Designing a nanobody against an HxlR-type DNA-binding domain

The target is an HTH hxlR-type domain-containing protein from bacteria, and the site studied here poses a mixed chemical problem. Its helices offer small alanines, a proline and a tyrosine, which reward close packing by greasy side chains. Around them sit several arginines, which attract acids, repel bases and can also lie flat against an aromatic ring. A binder must fill the shallow greasy parts without mishandling the charge.

Target sequence: MRVSDIAAATCSIARALGAIGDPWTLLILRELFLGQRRFEEFQAQTGMAPYLLSRRLAKLAARDIVARVPYRQRPVRYEYRLTEKGRDLHAVVVALAGWGDRWASGPEGPPLTLIHKACGQETHPVLACSACGKPVEAHDLRARIGPAMQAERRLNRERFRARTRRAARPASPDTTESAPK

Starting nanobody: DVQLVESGGGLVQPGGSLRLSCAYSGSTSSIVFVDWYRQAPGKERELVAGILVDPDLPADSTNYADSVKGRFTISRDSAKNTVYLQMNSLKPEDTAVYYCNAFLGITSSGQDYWGQGTQVTVSS

Modelled complex:
């Protein structure tokens, strides 16, 4: 299954993965949230070959997650800045770092400390309910799946069952239905 | 607008060589990278090789699909606004229509431009 197939789904998580669901893209976002703006610094911190880095930055720009802006005129030099849409990804990046600190940390412990500017304390972000402000844990939410997503899920199940029945039959050379990739 | 014209395709025996050219014209100062793609019958279009052409970036940085590494070389001549794909040690699996693609990354709109393609056929 390719990323483009995932991005066509009705699920918002799947659509977000179409934009940022690649390890190098997440590391570029890390550098942007650490305040880096320059191509050379992204190279240094990610180890990406220039072609691959340029291709990832171009895709982020095409999705309006970053903007490529001039900062010098002779010769013209460009830097990358998060857009408003791009800045909204900070919660994703810090949540990923928090999970990594807890479950994938090296022997030296968490490599990055977050300081809350308003209170001055070392912190880690938590989820809060947008309606009441109280903390939200995994058990505190129930989900309502909308009609379009329900319909897609039923169709996926039907396609899977049909494919499983076809694969279980004795070989039939005139049956040529393609499986999902 | 950018216009791309591919050339250099043809029929060749296995083990042979071809050199494809992609001449680009129009608003070319905005081009960030130029890629070669290919599409075999009944298959999806796949990336073969790419090269950076943006003068603000490390020029001539390249990338190759695993299936062509060591056999294909992408290069450019900036004075001629042309990108080349040197294809050596050709195999029947390399048979496809080869397309040139240019990506313009100056604005957030980002645009791809495609050539019309050139046929490469590898058969005995």
């Amino acid at each position: 299954m390719r990323v483009s197939d995932i991005a066509a789904a009705t699920c918002s998580i799947a659509r977000a993965l179409g934009a940022i669901g690649d390890p190098w893209t997440l590391l570029i976002l890390r550098e942007l949230f650490l305040g880096q703006r320059r191509f050379e610094e992204f190279q240094a911190q990610t180890g990406m070959a220039p072609y691959l880095l340029s291709r990832r930055l171009a895709k982020l720009a095409a999705r309006d997650i970053v903007a490529r802006v001039p900062y010098r005129q002779r010769p013209v030099r460009y830097e990358y800045r998060l857009t408003e849409k791009g800045r909204d990804l900070h919660a994703v990046v810090v949540a990923l770092a928090g999970w990594g600190d807890r479950w994938a940390s090296g022997p030296e412990g968490p490599p990055l400390t977050l300081i809350h500017k308003a209170c001055g304390q070392e912190t880690h972000p938590v989820l809060a309910c947008s309606a009441c402000g109280k903390p939200v844990e995994a058990h505190d939410l129930r989900a309502r799946i909308g009609p379009a997503m329900q319909a897609e899920r039923r169709l996926n199940r039907e396609r899977f069952r049909a494919r499983t029945r076809r694969a279980a039959r004795p070989a039939s050379p005139d049956t040529t239905e393609s499986a999902p990739k | 607008d950018v216009q791309l014209v591919e050339s250099g395709g043809g029929l060749v025996q296995p083990g042979g060589s071809l050199r494809l050219s992609c001449a680009y014209s129009g608003s070319t100062s905005s081009i960030v990278f130029v890629d070669w793609y290919r599409q075999a019958p009944g298959k999806e279009r796949e990336l073969v090789a790419g090269i950076l052409v943006d003068p603000d970036l490390p020029a001539d940085s390249t990338n190759y699909a695993d299936s062509v590494k060591g056999r294909f070389t992408i290069s450019r001549d900036s004075a001629k606004n042309t990108v080349y794909l040197q294809m050596n040690s050709l195999k029947p699996e390399d048979t496809a229509v080869y397309y040139c693609n240019a990506f313009l990354g100056i604005t957030s709109s980002g645009q791809d431009y495609w050539g019309q393609g050139t046929q490469v056929t590898v058969s005995s």

Residues are numbered sequentially along each chain. On the target, Pro50, Tyr51, Ser54, Arg55, Ala58, Ala61 and Ala62 lie in helices, while Val66, Arg68, Arg77 and Tyr78 lie in strands. Every structure and every verdict below was computed, and no experiment stands behind them. The starting nanobody had no reliable modelled pose, so its contacts could not be read.

The first design carried two mutations, aspartate 35 to tyrosine in CDR1 and isoleucine 106 to alanine in CDR3. One swapped a charge for an aromatic ring, and the other trimmed a greasy side chain. The pair was predicted to impair binding, so the starting sequence stayed the parent. With no dependable pose before or after, the contacts offer no explanation.

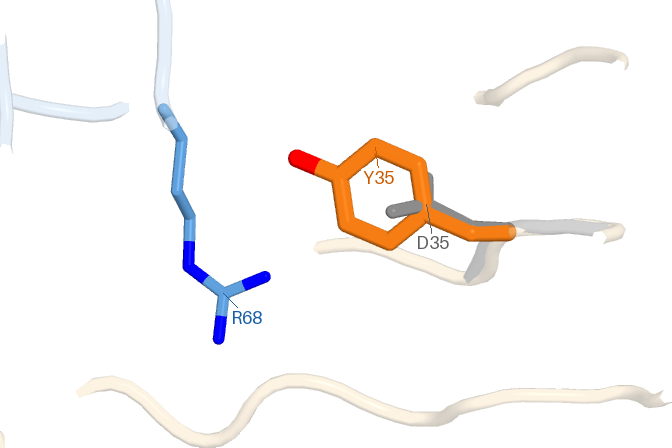
Aspartate 35 (gray) to tyrosine (orange), with target Arg68 in blue and the old binder laid onto the new pose. In every panel, a dashed line is a polar contact in that particular model; only those that persist from model to model count as bonds in the text.

The next design changed glycine 50 to asparagine in CDR2 and serine 108 to glycine in CDR3. The first added a polar side chain, and the second removed one. By the model, this version was less likely to bind, and the parent sequence was kept. Its pose was still unsettled, so the cause is unknown.

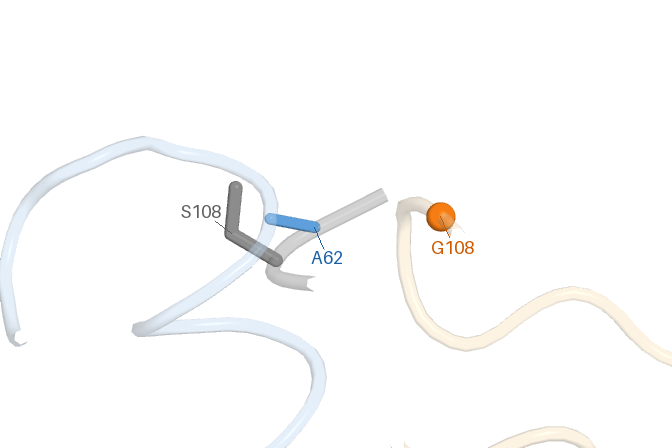
Serine 108 to glycine near target Ala62, with the old binder laid onto the new pose.

Four mutations then went in together: phenylalanine 33 to tryptophan in CDR1, and isoleucine 51 to tryptophan, leucine 52 to isoleucine and aspartate 56 to tyrosine in CDR2. Three of them added aromatic bulk. The modelled interaction got weaker, and the parent did not change. No trustworthy contacts emerged, and the four effects cannot be separated.

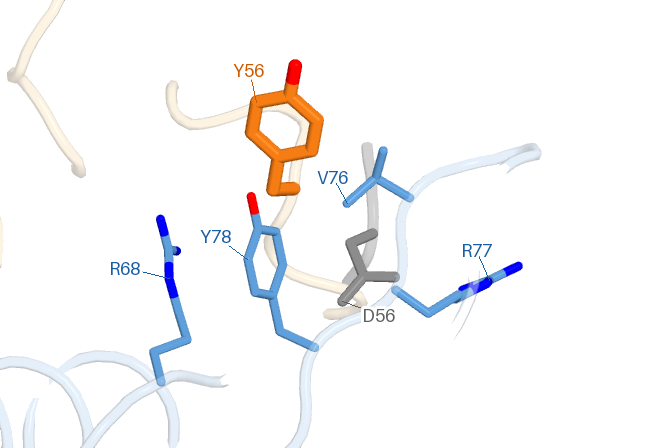
Aspartate 56 to tyrosine, with target residues Arg68, Val76, Arg77 and Tyr78.

A single mutation followed, isoleucine 51 to phenylalanine in CDR2, replacing a branched aliphatic side chain with a flat ring. It was predicted to bind more weakly than the parent, which stayed in place. Here the loss does belong to one mutation, but without a settled pose its mechanism remains open.

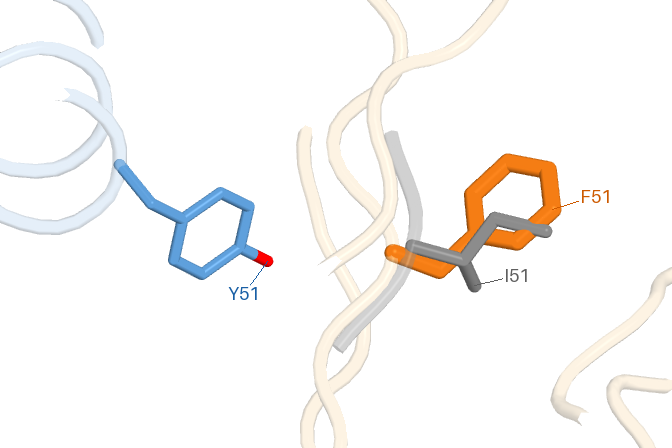
Isoleucine 51 to phenylalanine near target Tyr51, with the old binder laid onto the new pose.

Two CDR2 leucines were next made polar, leucine 52 to asparagine and leucine 57 to glutamine. The result was a predicted loss, and the parent sequence stood. Both mutations gave up greasy surface, which may be costly beside a proline and alanines, though no firm contacts confirm that.

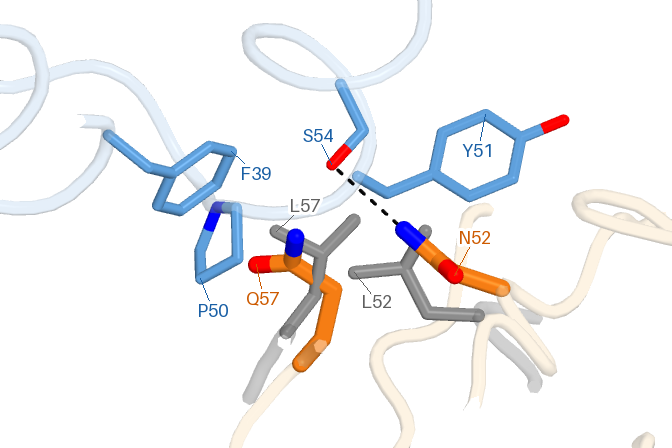
Leucine 52 to asparagine and leucine 57 to glutamine, with target residues Phe39, Pro50, Tyr51 and Ser54.

Another design combined phenylalanine 33 to aspartate and aspartate 35 to tyrosine in CDR1, isoleucine 51 to lysine in CDR2, and phenylalanine 103 to arginine in CDR3. It was predicted to impair binding, leaving the parent as it was. The pose remained unreliable. Putting basic side chains on the binder could be unfavorable near so many target arginines, but the set was not dissected.

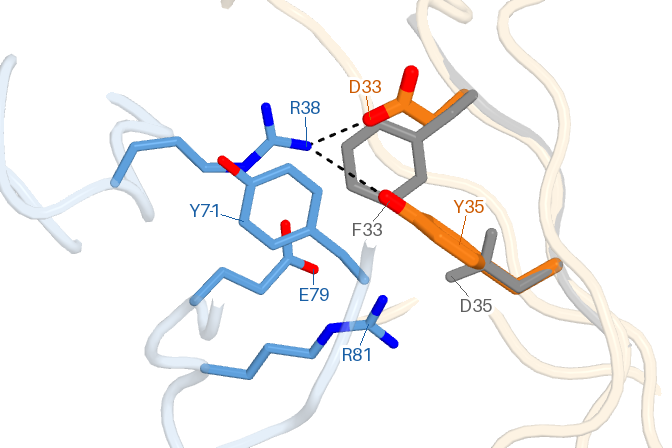
Phenylalanine 33 to aspartate and aspartate 35 to tyrosine, with target residues Arg38, Tyr71, Glu79 and Arg81 and the old binder laid onto the new pose.

Aspartate 35 to asparagine, which removes a charge but keeps a similar shape, was paired with leucine 57 to tryptophan, a much larger greasy group. This design was less likely to bind, by the model, and was not carried forward. Once more there was no clear pose from which to draw a reason.

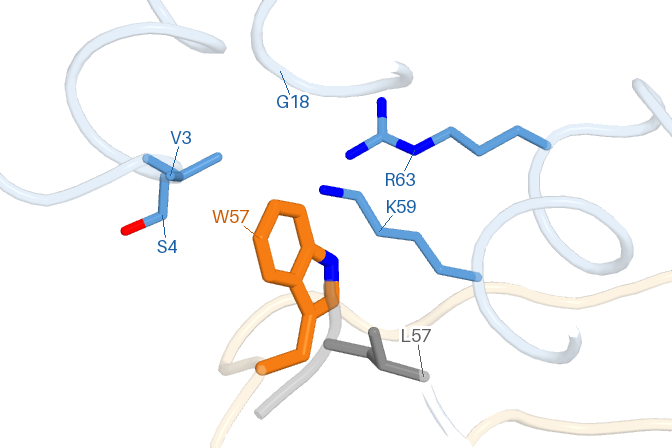
Leucine 57 to tryptophan, with target residues Val3, Ser4, Gly18, Lys59 and Arg63 and the old binder laid onto the new pose.

In CDR3, glycine 105 to arginine was then combined with serine 108 to proline. Predicted binding was about level with the parent, which was retained. Contacts did become readable: Arg105 lay against the target's Arg68, and Pro108 made slight contact with Ala61, Ala62 and Asp64. Two positive charges held close together probably offset some of the benefit of that packing.

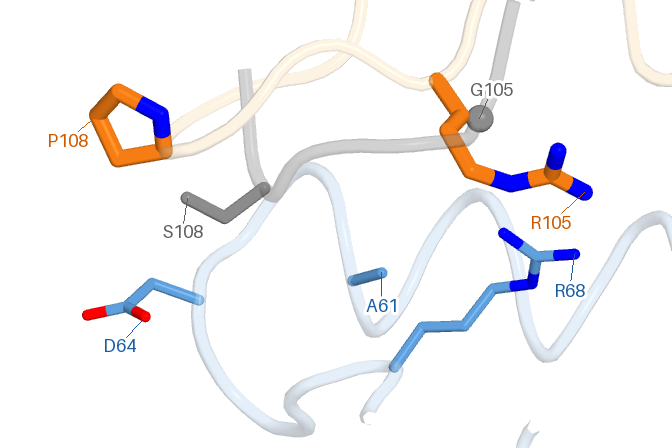
Serine 108 to proline and glycine 105 to arginine, with target residues Ala61, Asp64 and Arg68.

The same glycine 105 was next changed to phenylalanine, alone. Glycine has no side chain to offer, and its contacts in the parent were unreadable. This design was predicted to bind much more tightly, and it became the new parent. Phe105 packed against Ala61 and Arg68. An uncharged ring can cover both a small alanine and the flat end of an arginine without repulsion, which likely helped.

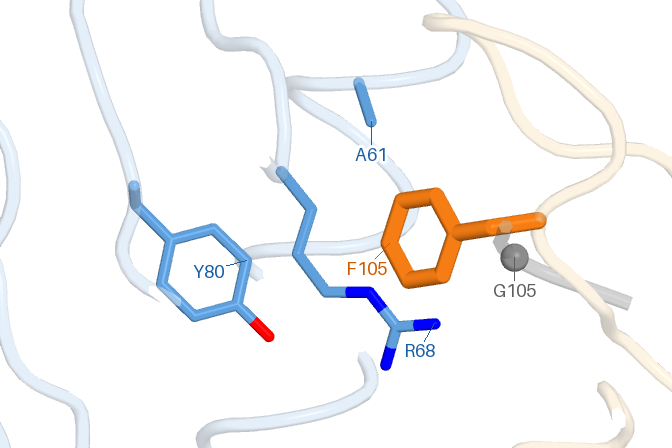
Glycine 105 to phenylalanine, with target residues Ala61, Arg68 and Tyr80.

From that parent, leucine 52, which packed on Pro50, was changed to proline, and phenylalanine 103, which packed on Ala58, to methionine. The modelled interaction became far weaker, the dependable pose vanished, and the parent was kept. Proline's rigid backbone may have disturbed CDR2, but the two mutations were never tested apart.

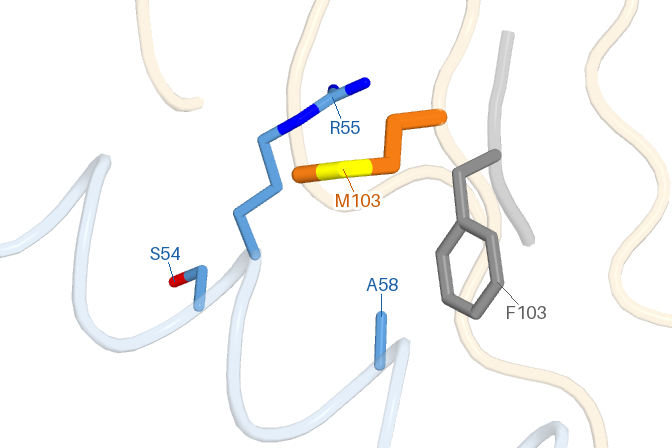
Phenylalanine 103 to methionine, with target residues Ser54, Arg55 and Ala58.

Next came aspartate 56 to serine in CDR2 and glutamine 111 to phenylalanine in CDR3. Asp56 had only grazed Val76 and Tyr78, and Gln111 had no steady contact. Together they were predicted to improve binding, and both were carried forward. Ser56 now packed on Tyr78, while Phe111 still touched nothing consistently. A small, uncharged side chain may settle against that tyrosine more easily than an acid, though the gain cannot be assigned to either mutation.

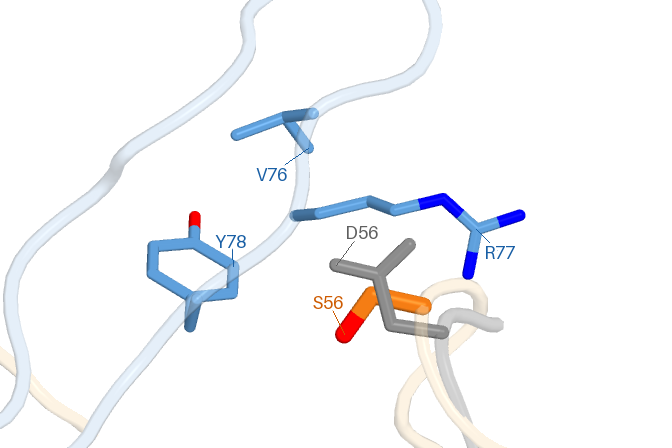
Aspartate 56 to serine, with target residues Val76, Arg77 and Tyr78.

Leucine 57, packed on the target's Phe39, was then changed to isoleucine, and isoleucine 106, without a steady partner, to valine. The model saw essentially no difference, so neither was adopted. Ile57 kept the Phe39 contact, Val106 found none, and the binder's Ala59 newly packed on Pro50. These are close aliphatic relatives, which fits the flat result.

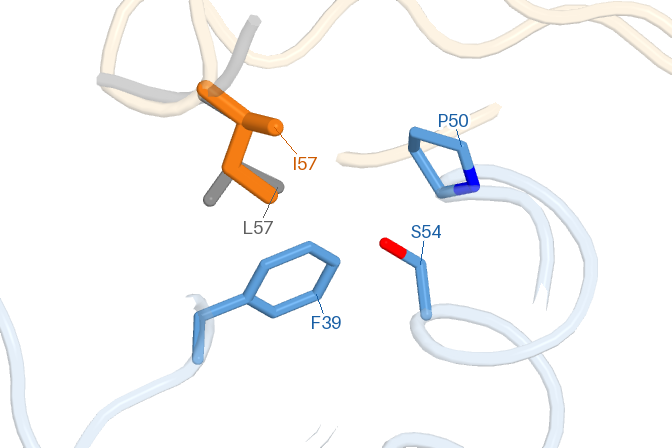
Leucine 57 to isoleucine, with target residues Phe39, Pro50 and Ser54.

Four CDR3 mutations followed: phenylalanine 103 to isoleucine, serine 108 to glycine, serine 109 to glycine and glycine 110 to lysine. Phe103 had packed on Ala58, Ser108 had lightly touched Ala67 and Arg68, Gly110 had brushed Ala61 and Ala62, and Ser109 had no steady contact. The group brought a predicted gain and became the parent. The pose shifted: Gly108 formed a backbone-to-backbone hydrogen bond with Ala61, and Phe105 gained packing on Leu57 and Ala58 of the target. Contacts from Phe33 to Ala58 and from Leu47 to Arg55 were lost. Glycine's lack of a side chain may have let the loop come close, but credit stays with the group.

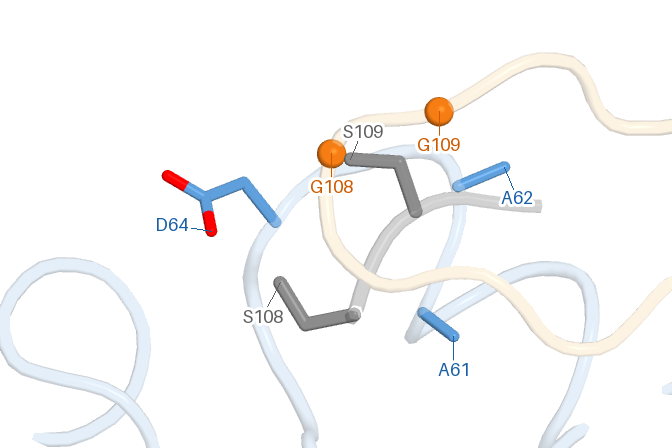
Serine 108 and serine 109, both to glycine, with target residues Ala61, Ala62 and Asp64 and the old binder laid onto the new pose.

Phenylalanine 33, packed on Tyr51, Ser54 and Arg55, was next changed to isoleucine, along with leucine 57 to isoleucine, again at the Phe39 contact. This design was predicted to bind more tightly, and both mutations were kept. Each new side chain held its predecessor's contacts, while Pro58 gained packing on Arg77, Ala59 on Pro50 and Ile103 on Arg55. The slimmer Ile33 may have let neighboring residues settle closer, though the pair was not separated.

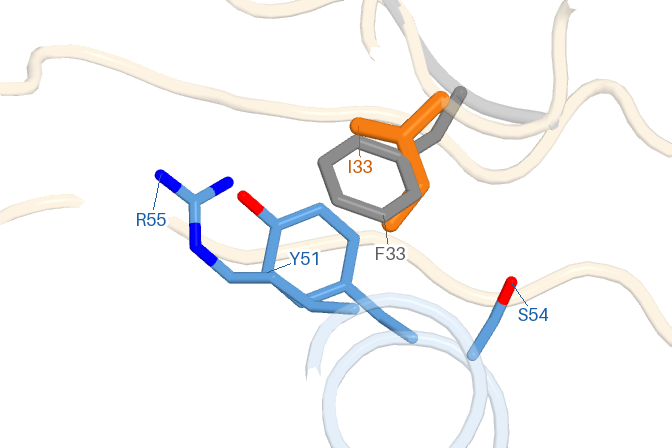
Phenylalanine 33 to isoleucine, with target residues Tyr51, Ser54 and Arg55.

Isoleucine 33 was then changed to tryptophan, together with isoleucine 106, which lightly touched Ala61 and Ala62, to phenylalanine. Binding was predicted to weaken, and the parent was unchanged. Trp33 packed on Tyr51 and gained a hydrogen bond to Ser54, but hydrogen bonds from Asp35 to Tyr51 and from Tyr37 to Arg55 disappeared, as did Leu52's packing on Pro50. Tryptophan's bulk probably cost more than its new bond returned.

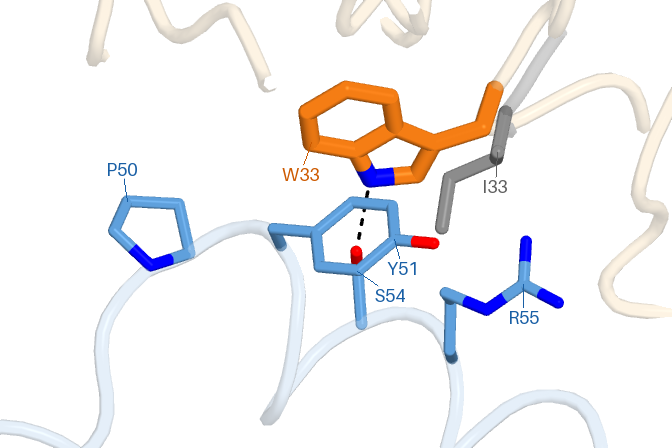
Isoleucine 33 to tryptophan, with target residues Pro50, Tyr51, Ser54 and Arg55.

Another design joined isoleucine 33 to phenylalanine, aspartate 35 to leucine, serine 56 to alanine and glycine 109 to phenylalanine. In the parent, Asp35 hydrogen-bonded to Tyr51 and formed a salt bridge with Arg55. Ser56 packed on Val76 and Tyr78, with its backbone hydrogen-bonded to Arg77, and Gly109 grazed Ala61 and Ala62. A large predicted loss followed, with no reliable pose left, and the parent was retained. Leucine cannot replace aspartate's charge, a plausible contributor among four.

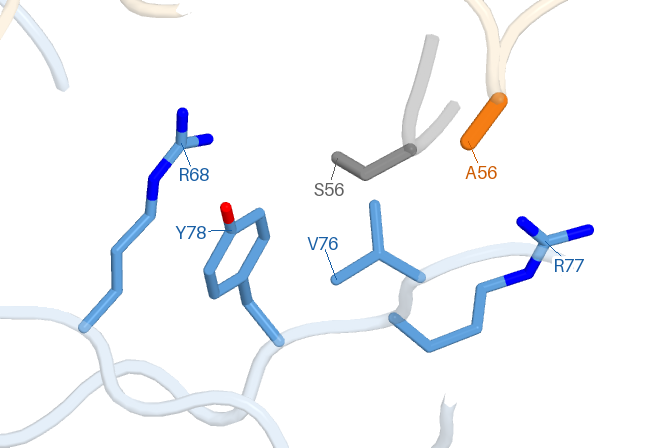
Serine 56 to alanine, with target residues Arg68, Val76, Arg77 and Tyr78 and the variant laid onto the earlier design's pose.

The best design overall was therefore the one that brought in Ile33 and Ile57, predicted to bind far more tightly than the starting nanobody.

Best design: DVQLVESGGGLVQPGGSLRLSCAYSGSTSSIVIVDWYRQAPGKERELVAGILVDPSIPADSTNYADSVKGRFTISRDSAKNTVYLQMNSLKPEDTAVYYCNAILFITGGKFDYWGQGTQVTVSS

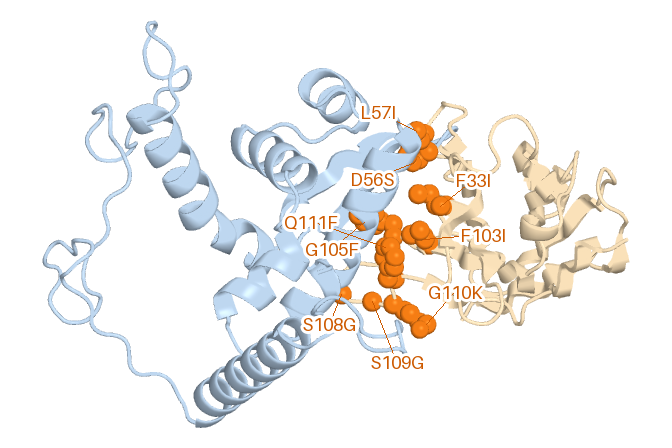
The whole modelled complex, target pale blue and binder pale orange, with side chains that differ from the start as orange spheres.

What does this target want from a binder? The predictions favor an uncharged aromatic at position 105, the clearest lesson because phenylalanine was tested there alone. In the best design it packs across Leu57, Ala58, Ala61, Val66, Ala67, Arg68 and Tyr80. Arginine there, tested with a second mutation, brought no gain.

Position 33 favors a compact aliphatic side chain over Tyr51, Ser54 and Arg55; tryptophan fared worse both times, always in company. Position 35 favors aspartate, which pairs with Arg55 and Tyr51. Tyrosine, asparagine and leucine all accompanied losses, though never alone. Asp54, paired with Arg68, adds a second well-placed acid.

In CDR2, leucine 52 suits Pro50, and a leucine or isoleucine at 57 suits Phe39. Serine at 56 fits beside Val76 and Tyr78. In CDR3, isoleucine at 103 packs on Arg55, and glycine at 108 allows the backbone bond to Ala61, although that glycine also appeared in an early losing pair. Phe111 ends up against Ala58, Lys59 and Ala62. The predictions caution against extra bulk at 33, lost charge at 35 and polar replacements for the CDR2 leucines, with the doubt that grouped mutations leave.